# Tuning a nanobody against YgiN, one mutant at a time

The target was the quinol monooxygenase YgiN, from Eubacteriales.

Target sequence: MIIDLIKFTAKTDCIDSAIRAMKTQTAQNRRDEGCLMSHVFQSGRNPAELYMLLGWENREALEKHLAAPHDAEFRADMDDKIAGPPEFFDWTQLV

Starting nanobody, numbered sequentially along the chain: EVQLVESGGGLVQPGGSLRLSCVGSGRTYRSYAMGWYRQAPGQEPEFLARISYFGKATYADSVKGRFTISRDLAKSTVYLQMDYLKPEDTAVYYCNAYNGITGDEAWGQGTQVTVSS

This is the structural model for those sequences.
């Protein structure tokens, strides 16, 4: 399984709208071929810090997702809601 | 760490078109804003275009309307479409990656573009 963990820092006035966009993207991700999990988390310490955790069967499934129109639409929708670039974490699943 | 490899340079006539490609690698590649710069002999590097993860593009005034940057996240590739080329566009073109969180920056080795008058 390929883990894709992404941090978005929402603009102060855009936290709720960013969460709504990420919830919509989660539902769409779960319909993508090879999606094993898709979850959204909010930091308890900083409500503007939002995380998306994705699991993909293989590299090909991740690449198909990245090429999907709904992912491009999500990225365009998030642009005005996020304070800076997303942070991608290079993590390996141990268990 | 991000590594970048440019391609697509060459010789072209004035008024012609050329498309440059830059393939990126590295597990954090998508965190980087991708851009193009050029440098003619004896000149300082010139910023041309940049594109973010979100797809937002920014252009230098000198190339606005003639150059188009685009990014394919699935292929880890950024493109520079160059139209209506002029002799003054002759330079080595460099792909650049910049991480606005860490301040990390990476450069390709460059690709030569020559516009013959």
């Amino acid at each position: 399984m390929i883990i894709d963990l992404i941090k978005f820092t929402a603009k102060t006035d855009c936290i709720d709208s960013a969460i709504r966009a990420m919830k919509t993207q989660t539902a769409q991700n779960r319909r993508d071929e090879g999606c094993l999990m898709s979850h959204v988390f909010q930091s308890g310490r900083n409500p503007a810090e939002l995380y998306m955790l994705l699991g993909w069967e293989n590299r090909e499934a991740l690449e198909k997702h990245l090429a999907a129109p709904h992912d491009a639409e999500f990225r365009a929708d998030m642009d005005d809601k996020i304070a800076g670039p997303p942070e991608f974490f290079d993590w390996t699943q141990l268990v | 760490e991000v590594q970048l490899v440019e391609s697509g340079g060459g010789l072209v006539q004035p008024g012609g078109s050329l498309r440059l490609s830059c393939v990126g690698s590295g597990r954090t590649y998508r965190s980087y804003a991708m851009g193009w710069y050029r440098q003619a002999p004896g000149q300082e590097p010139e910023f041309l275009a940049r594109i973010s993860y979100f797809g937002k593009a920014t252009y230098a005034d000198s190339v606005k309307g003639r150059f188009t940057i685009s990014r394919d996240l699935a292929k880890s590739t950024v493109y520079l479409q160059m139209d209506y080329l002029k002799p003054e566009d002759t330079a080595v073109y460099y792909c650049n990656a910049y991480n606005g969180i860490t301040g990390d920056e990476a450069w390709g080795q460059g690709t030569q573009v020559t516009v013959s008058s």

Every structure and every effect on binding described here was computed rather than measured.

## 1. S31G

The first substitution removed the side chain of S31, in the binder's CDR1 loop, a residue that hydrogen-bonded to the backbone of target F88. When S31G was introduced into the starting design, predicted binding improved.

G31 only grazed target P85, P86 and F88. Those contacts did not explain the gain, though glycine's small size and flexibility may have helped the loop settle against the target. S31G was carried forward.

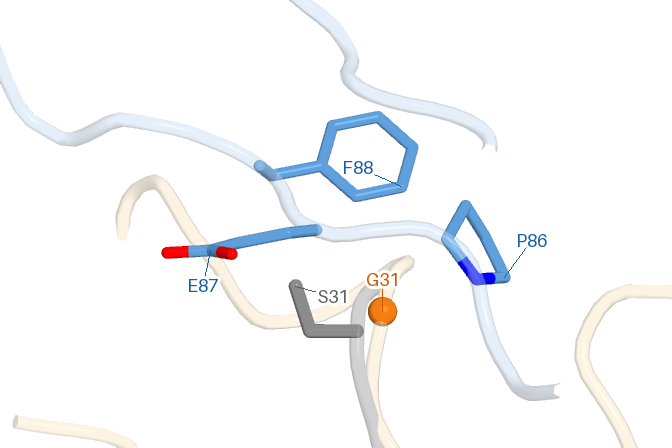
S31G near target P86, E87 and F88, with the old side chain in gray, the new residue in orange and the target's residues in blue. Each close-up shows one of several predicted models, with close polar atoms joined by dashes; some don't hold up in repeat predictions, and the text doesn't count them.

## 2. R27N and R30F

This mutant replaced two CDR1 arginines. R27 formed a salt bridge with target D90 and a hydrogen bond to the backbone of target W91, while R30 paired with target D4 and lay against target L66 and F88. If both substitutions were made, binding would probably be severely compromised.

No reliable binding arrangement emerged. Losing both positive partners of the target's aspartates was a plausible cause, and the arginines stayed.

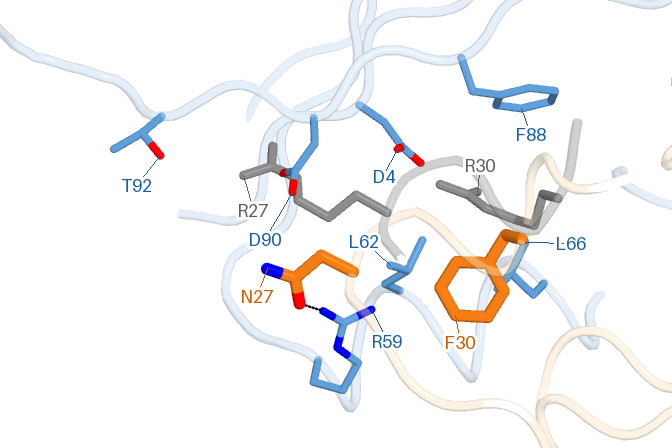
R27N and R30F, with target residues including D4, L66, F88 and D90.

## 3. N99Y and G100A

In the binder's CDR3, N99 had no consistent contact with the target, and G100 only brushed target P85. Taken together, N99Y and G100A were a predicted improvement on the best design so far.

Both new side chains rested on target P85, and Y99 added a hydrogen bond to the backbone of target P86. A proline ring offers a nonpolar surface suited to an aromatic ring or a methyl group, which probably helped. Although binder R27 lost its hydrogen bond to target W91, both substitutions were kept.

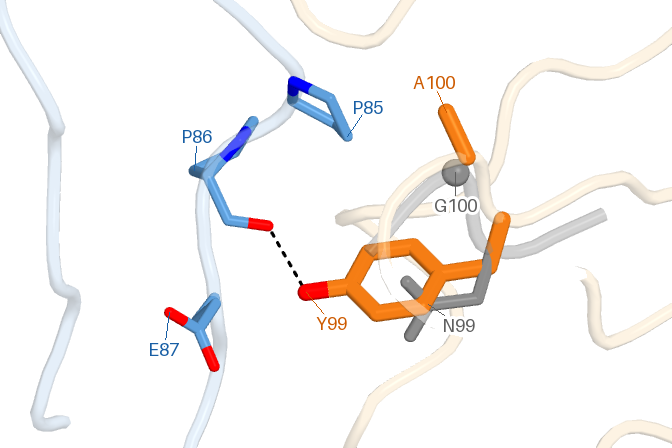
N99Y and G100A beside target P85, P86 and E87.

## 4. M34I and S52T

M34I in CDR1 and S52T in CDR2 changed two binder residues that made no lasting contact with the target. The prediction for the pair was improved binding.

Neither new residue engaged the target either, so direct contacts offered no explanation. Isoleucine and threonine both branch close to the backbone, and one or both may have steadied the binding loops. The pair joined S31G, N99Y and G100A in the best design so far.

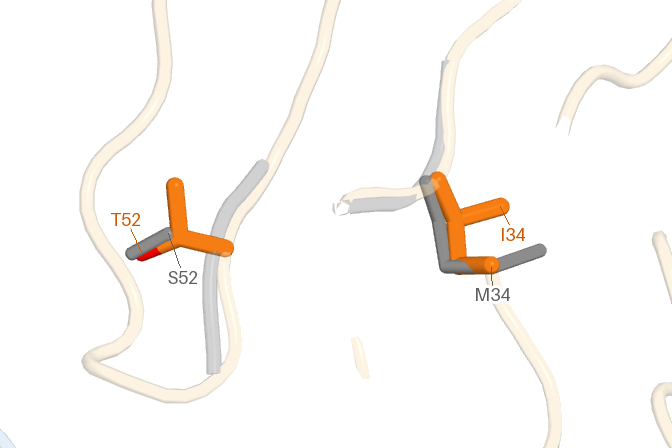
M34I and S52T, with no target residue close enough to be drawn.

## 5. Y99L and I101P

Here Y99L and I101P were examined in CDR3. Y99 touched target P85 and hydrogen-bonded to the backbone of target P86, while I101 lay across target P85 and E87. Modelled binding was diminished.

L99 and P101 both still reached target P85, but the hydrogen bond and the contact with target E87 disappeared, as did the packing of binder A100. Any of these losses could have contributed, and neither substitution was kept.

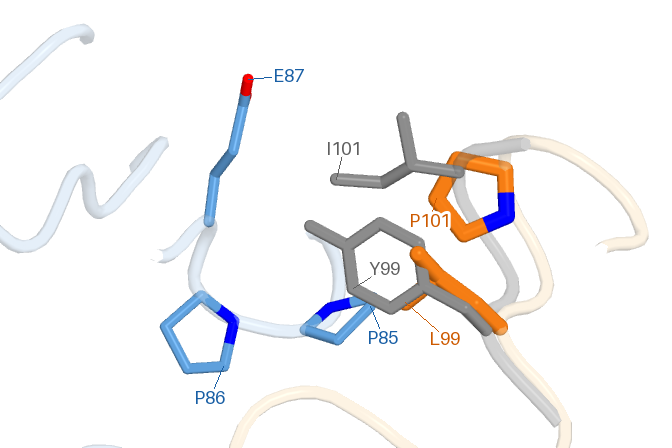
Y99L and I101P beside target P85, P86 and E87.

## 6. T28F and I101N

T28F enlarged a CDR1 residue that leaned on target F88, and I101N put a polar amide where CDR3 met target P85 and E87. The combination appeared to matter little for predicted binding.

F28 spread across target F88, F89 and D90, whereas N101 touched only target P85. A gain and a loss might have cancelled, or both substitutions might have been neutral. The best design so far stayed as it was.

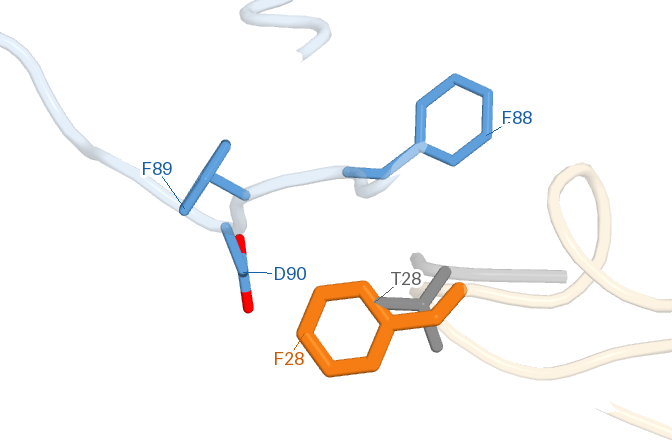
T28F beside target F88, F89 and D90.

## 7. R30S and F54N

Binder R30 paired with target D4 and touched target L66 and F88. In CDR2, F54 nestled among target R75, M78, D79, I82 and P86. When R30S and F54N were introduced into the best design so far, predicted binding was greatly weakened.

The nanobody could no longer be placed on the target with confidence. Two small polar residues probably could not stand in for a salt bridge and a broad aromatic contact, though their separate costs were unknown. The mutant was dropped.

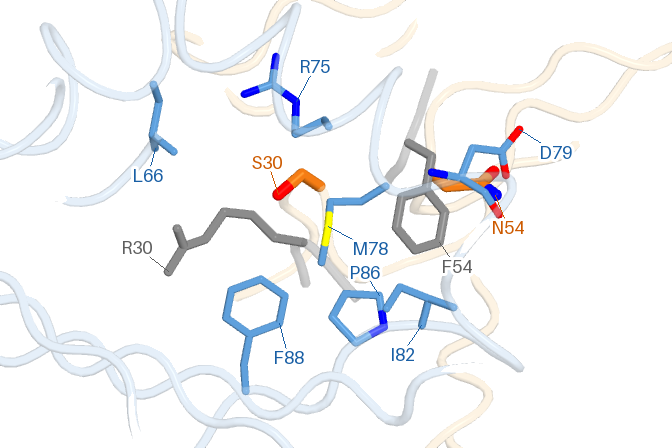
R30S and F54N laid onto the earlier design's pose, with target residues including L66, R75, M78 and F88.

## 8. Y99L

This mutant carried Y99L alone, replacing the CDR3 tyrosine that sat on target P85 and bonded to the backbone of target P86. With this substitution, binding would be expected to suffer.

L99 still touched target P85, but its side chain could not form a hydrogen bond, and binder A100 again lost its contact with that proline. Y99L was therefore enough to cause a setback without I101P, suggesting that tyrosine offered more than nonpolar bulk. Y99 stayed.

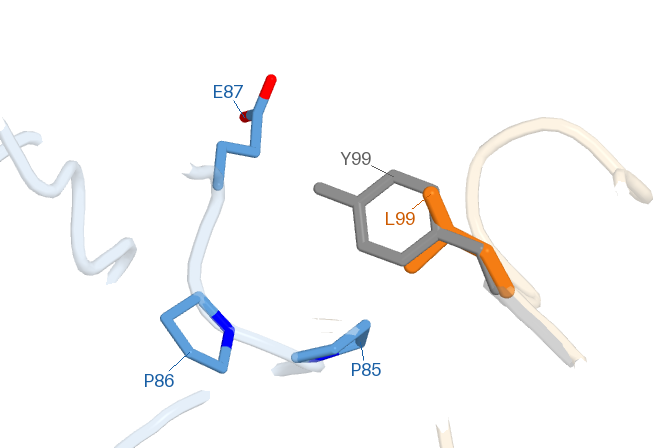
Y99L beside target P85, P86 and E87.

## 9. R30P and G31D

These substitutions changed neighbors in CDR1: R30, which contacted target D4, L66 and F88, and G31, which skimmed target P85, P86 and F88. R30P with G31D was a large predicted step back from the best design so far.

The modelled complex was too uncertain to interpret. Proline removes the positive charge and restricts the backbone, while aspartate adds a negative charge near target E87, so either could have disrupted the fit. Neither was retained.

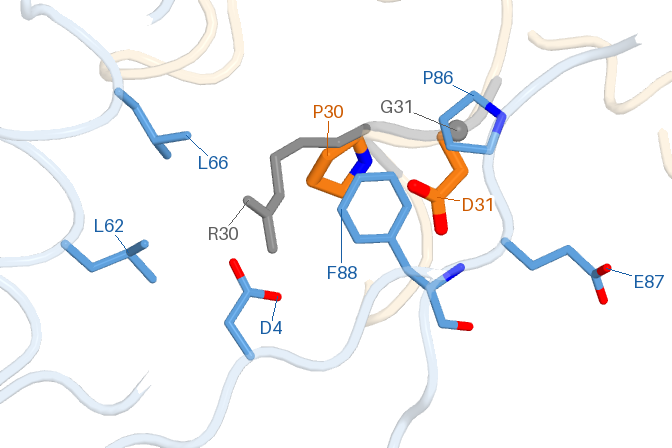
R30P and G31D laid onto the earlier design's pose, with target residues including D4, L66, E87 and F88.

## 10. T28I and F54N

T28I altered the CDR1 contact with target F88, and F54N removed the CDR2 ring surrounded by target R75, M78, D79, I82 and P86. The computed result was sharply impaired binding.

N54 stayed against target R75 and D79 and even hydrogen-bonded to the latter, but gave up target M78, I82 and P86. I28 made only glancing contacts. Binder Y53 also lost touch with target F8, and binder Y99 with target P85. A new hydrogen bond apparently could not repay so much lost nonpolar packing, and the pair was discarded.

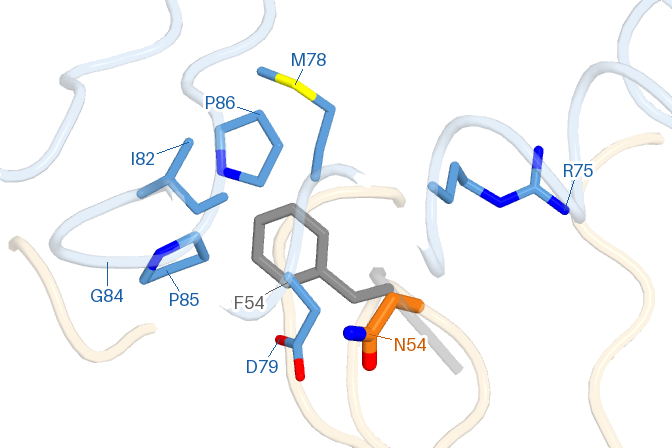
F54N among target residues including R75, M78, D79, I82 and P86.

## 11. G31L and F54G

Here G31L added bulk where CDR1 passed close to target P85, P86 and F88, and F54G removed the CDR2 side chain that reached target R75, M78, D79, I82 and P86. Predicted binding fell steeply.

No trustworthy pose was found. Leucine may have crowded a tight spot, and glycine would have left the phenylalanine's niche empty, but the two effects could not be separated. Binder G31 and F54 remained.

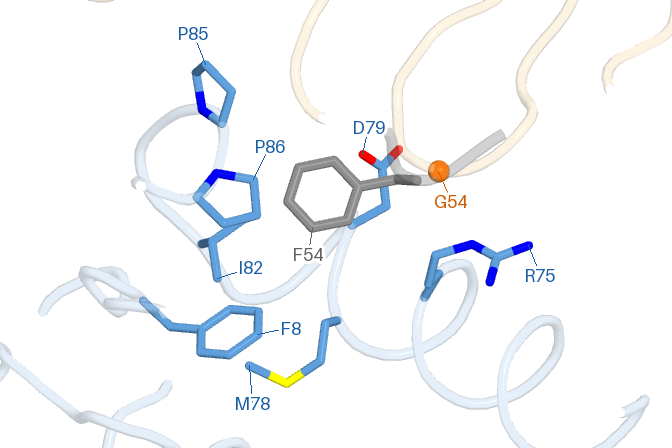
F54G with target residues including R75, M78, D79, I82 and P86.

## 12. R30H and Y53F

R30H shortened the binder residue that reached target D4, L66 and F88. Y53F took the hydroxyl off a CDR2 tyrosine lying against target F8, R75, P86 and F88. The pair appeared detrimental to predicted binding.

F53 preserved the tyrosine's contacts, but H30 held on to target F88 alone. Binder R27 also lost its salt bridge with target D90, while the binder's framework residue L73 picked up target L66. The missing salt bridges seemed the likelier cause, although a role for the hydroxyl could not be excluded. The mutant was set aside.

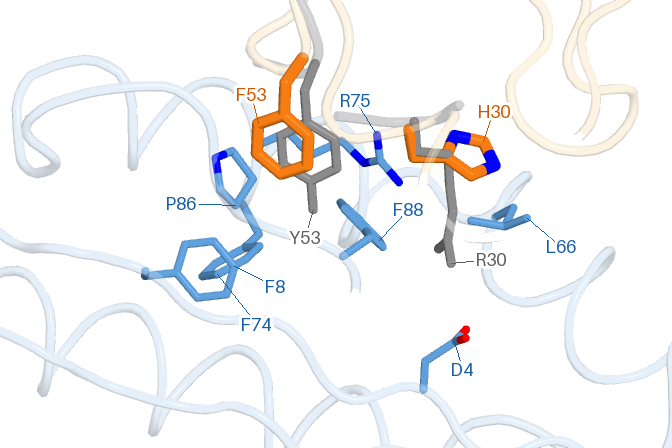
R30H and Y53F with target residues including D4, F8, L66, R75 and F88.

## 13. T28F

This mutant changed only T28, the CDR1 threonine resting on target F88. When T28F was introduced into the best design so far, modelled binding was essentially unchanged.

F28 again extended to target F89 and D90, and binder F54 gained a contact with target F8. The contacts did not reveal why this wider footprint brought no benefit, and the substitution was not adopted.

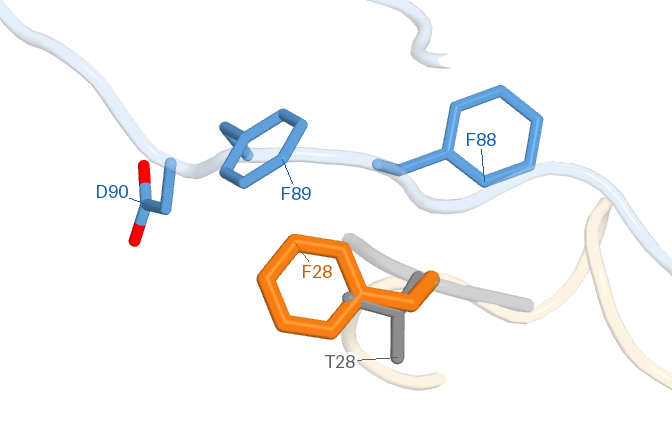
T28F alongside target F88, F89 and D90.

## 14. Y53R and F54I

Y53R and F54I replaced both aromatic residues at the tip of CDR2. Y53 touched target F8, R75, P86 and F88, and F54 extended that patch to target M78, D79 and I82. If both were made, binding would probably be badly damaged.

The prediction did not settle on a dependable complex. An arginine could have been repelled by target R75, and isoleucine, although nonpolar, lacks phenylalanine's reach and flat face. Both rings stayed.

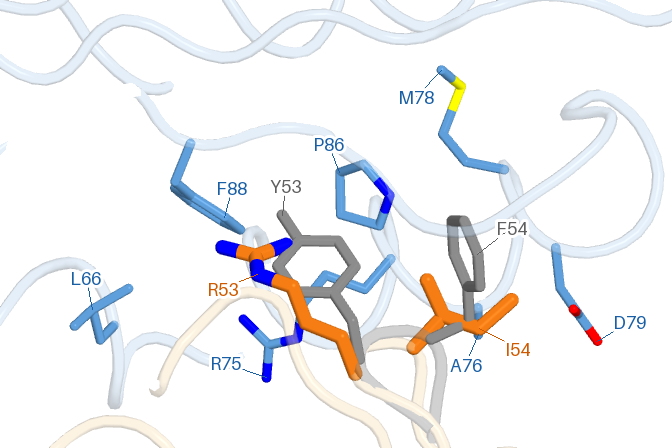
Y53R and F54I laid onto the earlier design's pose, with target residues including R75, M78, D79, P86 and F88.

## 15. R30F and Y53S

Binder R30 and Y53 both leaned on target F88, with the arginine also reaching target D4 and L66, and the tyrosine target F8, R75 and P86. R30F with Y53S was a major predicted regression from the best design so far.

The binder's position was too doubtful for new contacts to be assigned. Removing a salt bridge from CDR1 and a ring from CDR2 probably loosened both loops' grip at once. Neither substitution went forward.

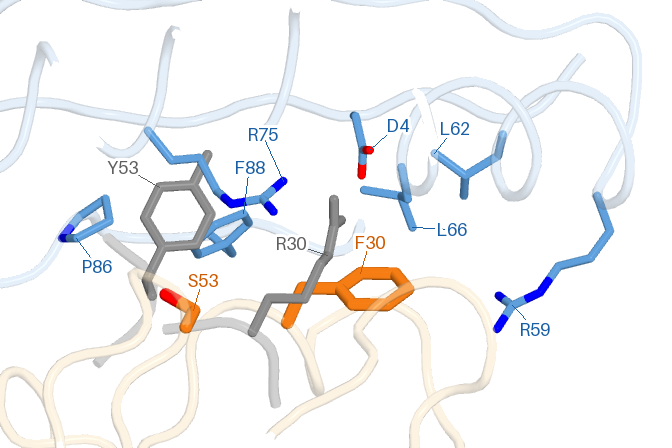
R30F and Y53S with target residues including D4, L66, R75, P86 and F88.

## 16. I101N

I101N, on its own, replaced the CDR3 isoleucine that touched target P85 and E87. Computed binding came out about the same.

N101 kept the contact with target P85 and lost the one with target E87, which therefore seemed dispensable. Since T28F was also neutral alone, the sixth mutant was most simply read as two harmless substitutions. I101 was left in place.

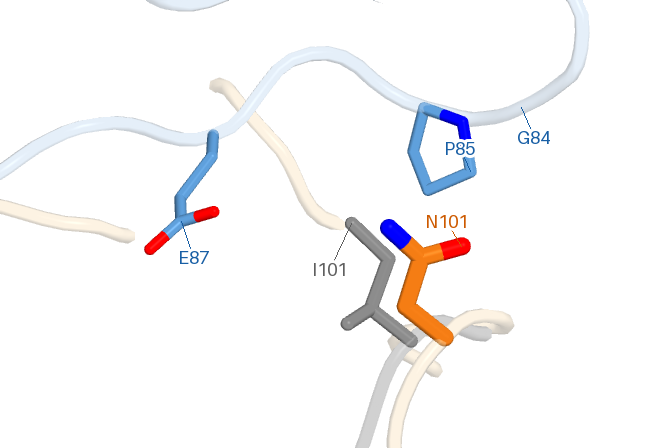
I101N near target G84, P85 and E87.

## 17. R27S and R30L

Here R27S and R30L were examined in CDR1, where R27 engaged target D90 and, once more, the backbone of target W91, and R30 engaged target D4, L66 and F88. Predicted binding was reduced.

S27 hydrogen-bonded to target D90, L30 maintained the packing against target L66 and F88, and binder L73 gained a contact with target L66. Both salt bridges were gone, however. The surviving contacts may explain why this pair fared less badly than R27N with R30F, while the decline suggested that charge mattered too. The mutant was not kept.

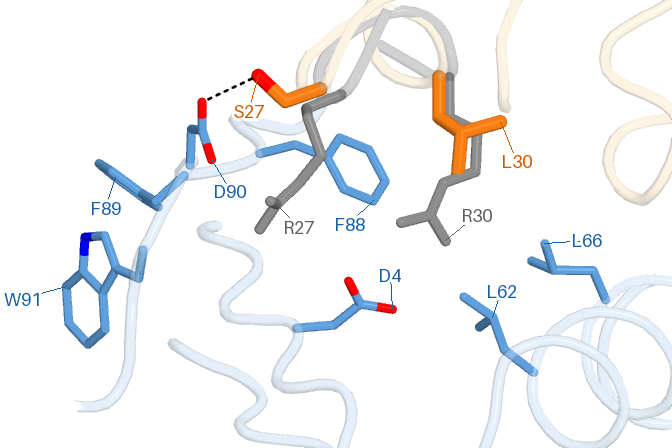
R27S and R30L with target residues including D4, L66, F88, D90 and W91.

## 18. R27L and Y53L

Leucines replaced binder R27, the partner of target D90 and W91, and binder Y53, which lay against target F8, R75, P86 and F88. R27L with Y53L appeared highly detrimental to modelled binding.

L27 still touched target D90 but made neither the salt bridge nor the hydrogen bond, and L53 fell short of target F8. Elsewhere, binder F54, K56 and Y99 lost their packing against target M78, D79 and P85, respectively. Such scattered losses suggested that the whole nanobody sat less snugly, and the pair was rejected.

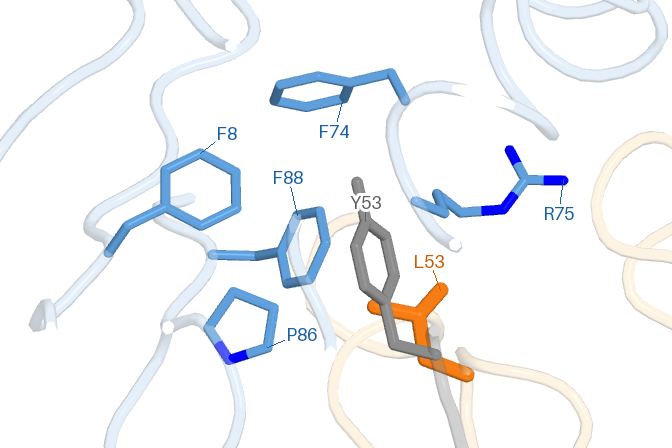
Y53L among target F8, F74, R75, P86 and F88.

## The overall best design

The best design was the fourth mutant, carrying S31G, M34I, S52T, N99Y and G100A. Its predicted binding was far better than that of the starting nanobody, and its interface was modelled with confidence.

Final sequence: EVQLVESGGGLVQPGGSLRLSCVGSGRTYRGYAIGWYRQAPGQEPEFLARITYFGKATYADSVKGRFTISRDLAKSTVYLQMDYLKPEDTAVYYCNAYYAITGDEAWGQGTQVTVSS

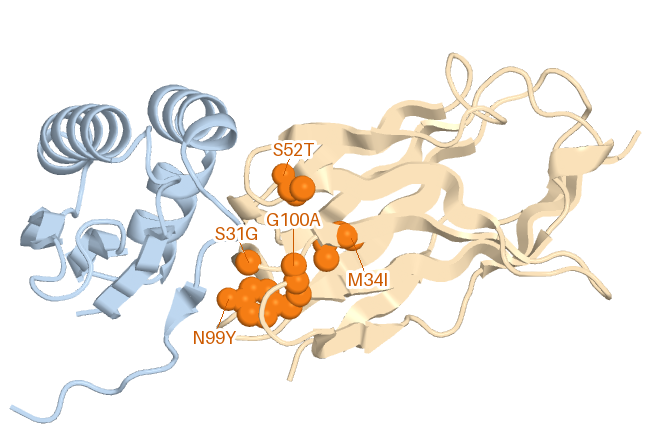
The whole final complex, with the target in pale blue, the binder in pale orange and the side chains that differ from the start as orange spheres.

## What YgiN wants from a binder

The predictions favored aromatic residues at binder positions 53 and 54, covering the largely nonpolar patch formed by target F8, M78, I82, P86 and F88, beside target R75. They also favored arginines at binder positions 27 and 30, paired with target D90 and D4. Every mutant that altered any of these four fared worse, although each carried two substitutions, so the individual contributions remained uncertain.

Along the target's P85 to F88 stretch, the preferred binder had glycine at position 31 and, at 99, a tyrosine able both to pack and to hydrogen-bond. Alanine at 100 arrived with that tyrosine, and I34 and T52 helped as a pair without contacting the target. Binder K56 and the framework residues L73 and A74 rested on the target's helices but were never varied.

Binder positions 28 and 101 were more forgiving, accepting phenylalanine and asparagine, respectively, with no clear predicted gain or loss. The predictions argued against neutralizing the CDR1 arginines, exchanging the CDR2 rings for small, charged or aliphatic side chains, and replacing binder Y99 with leucine.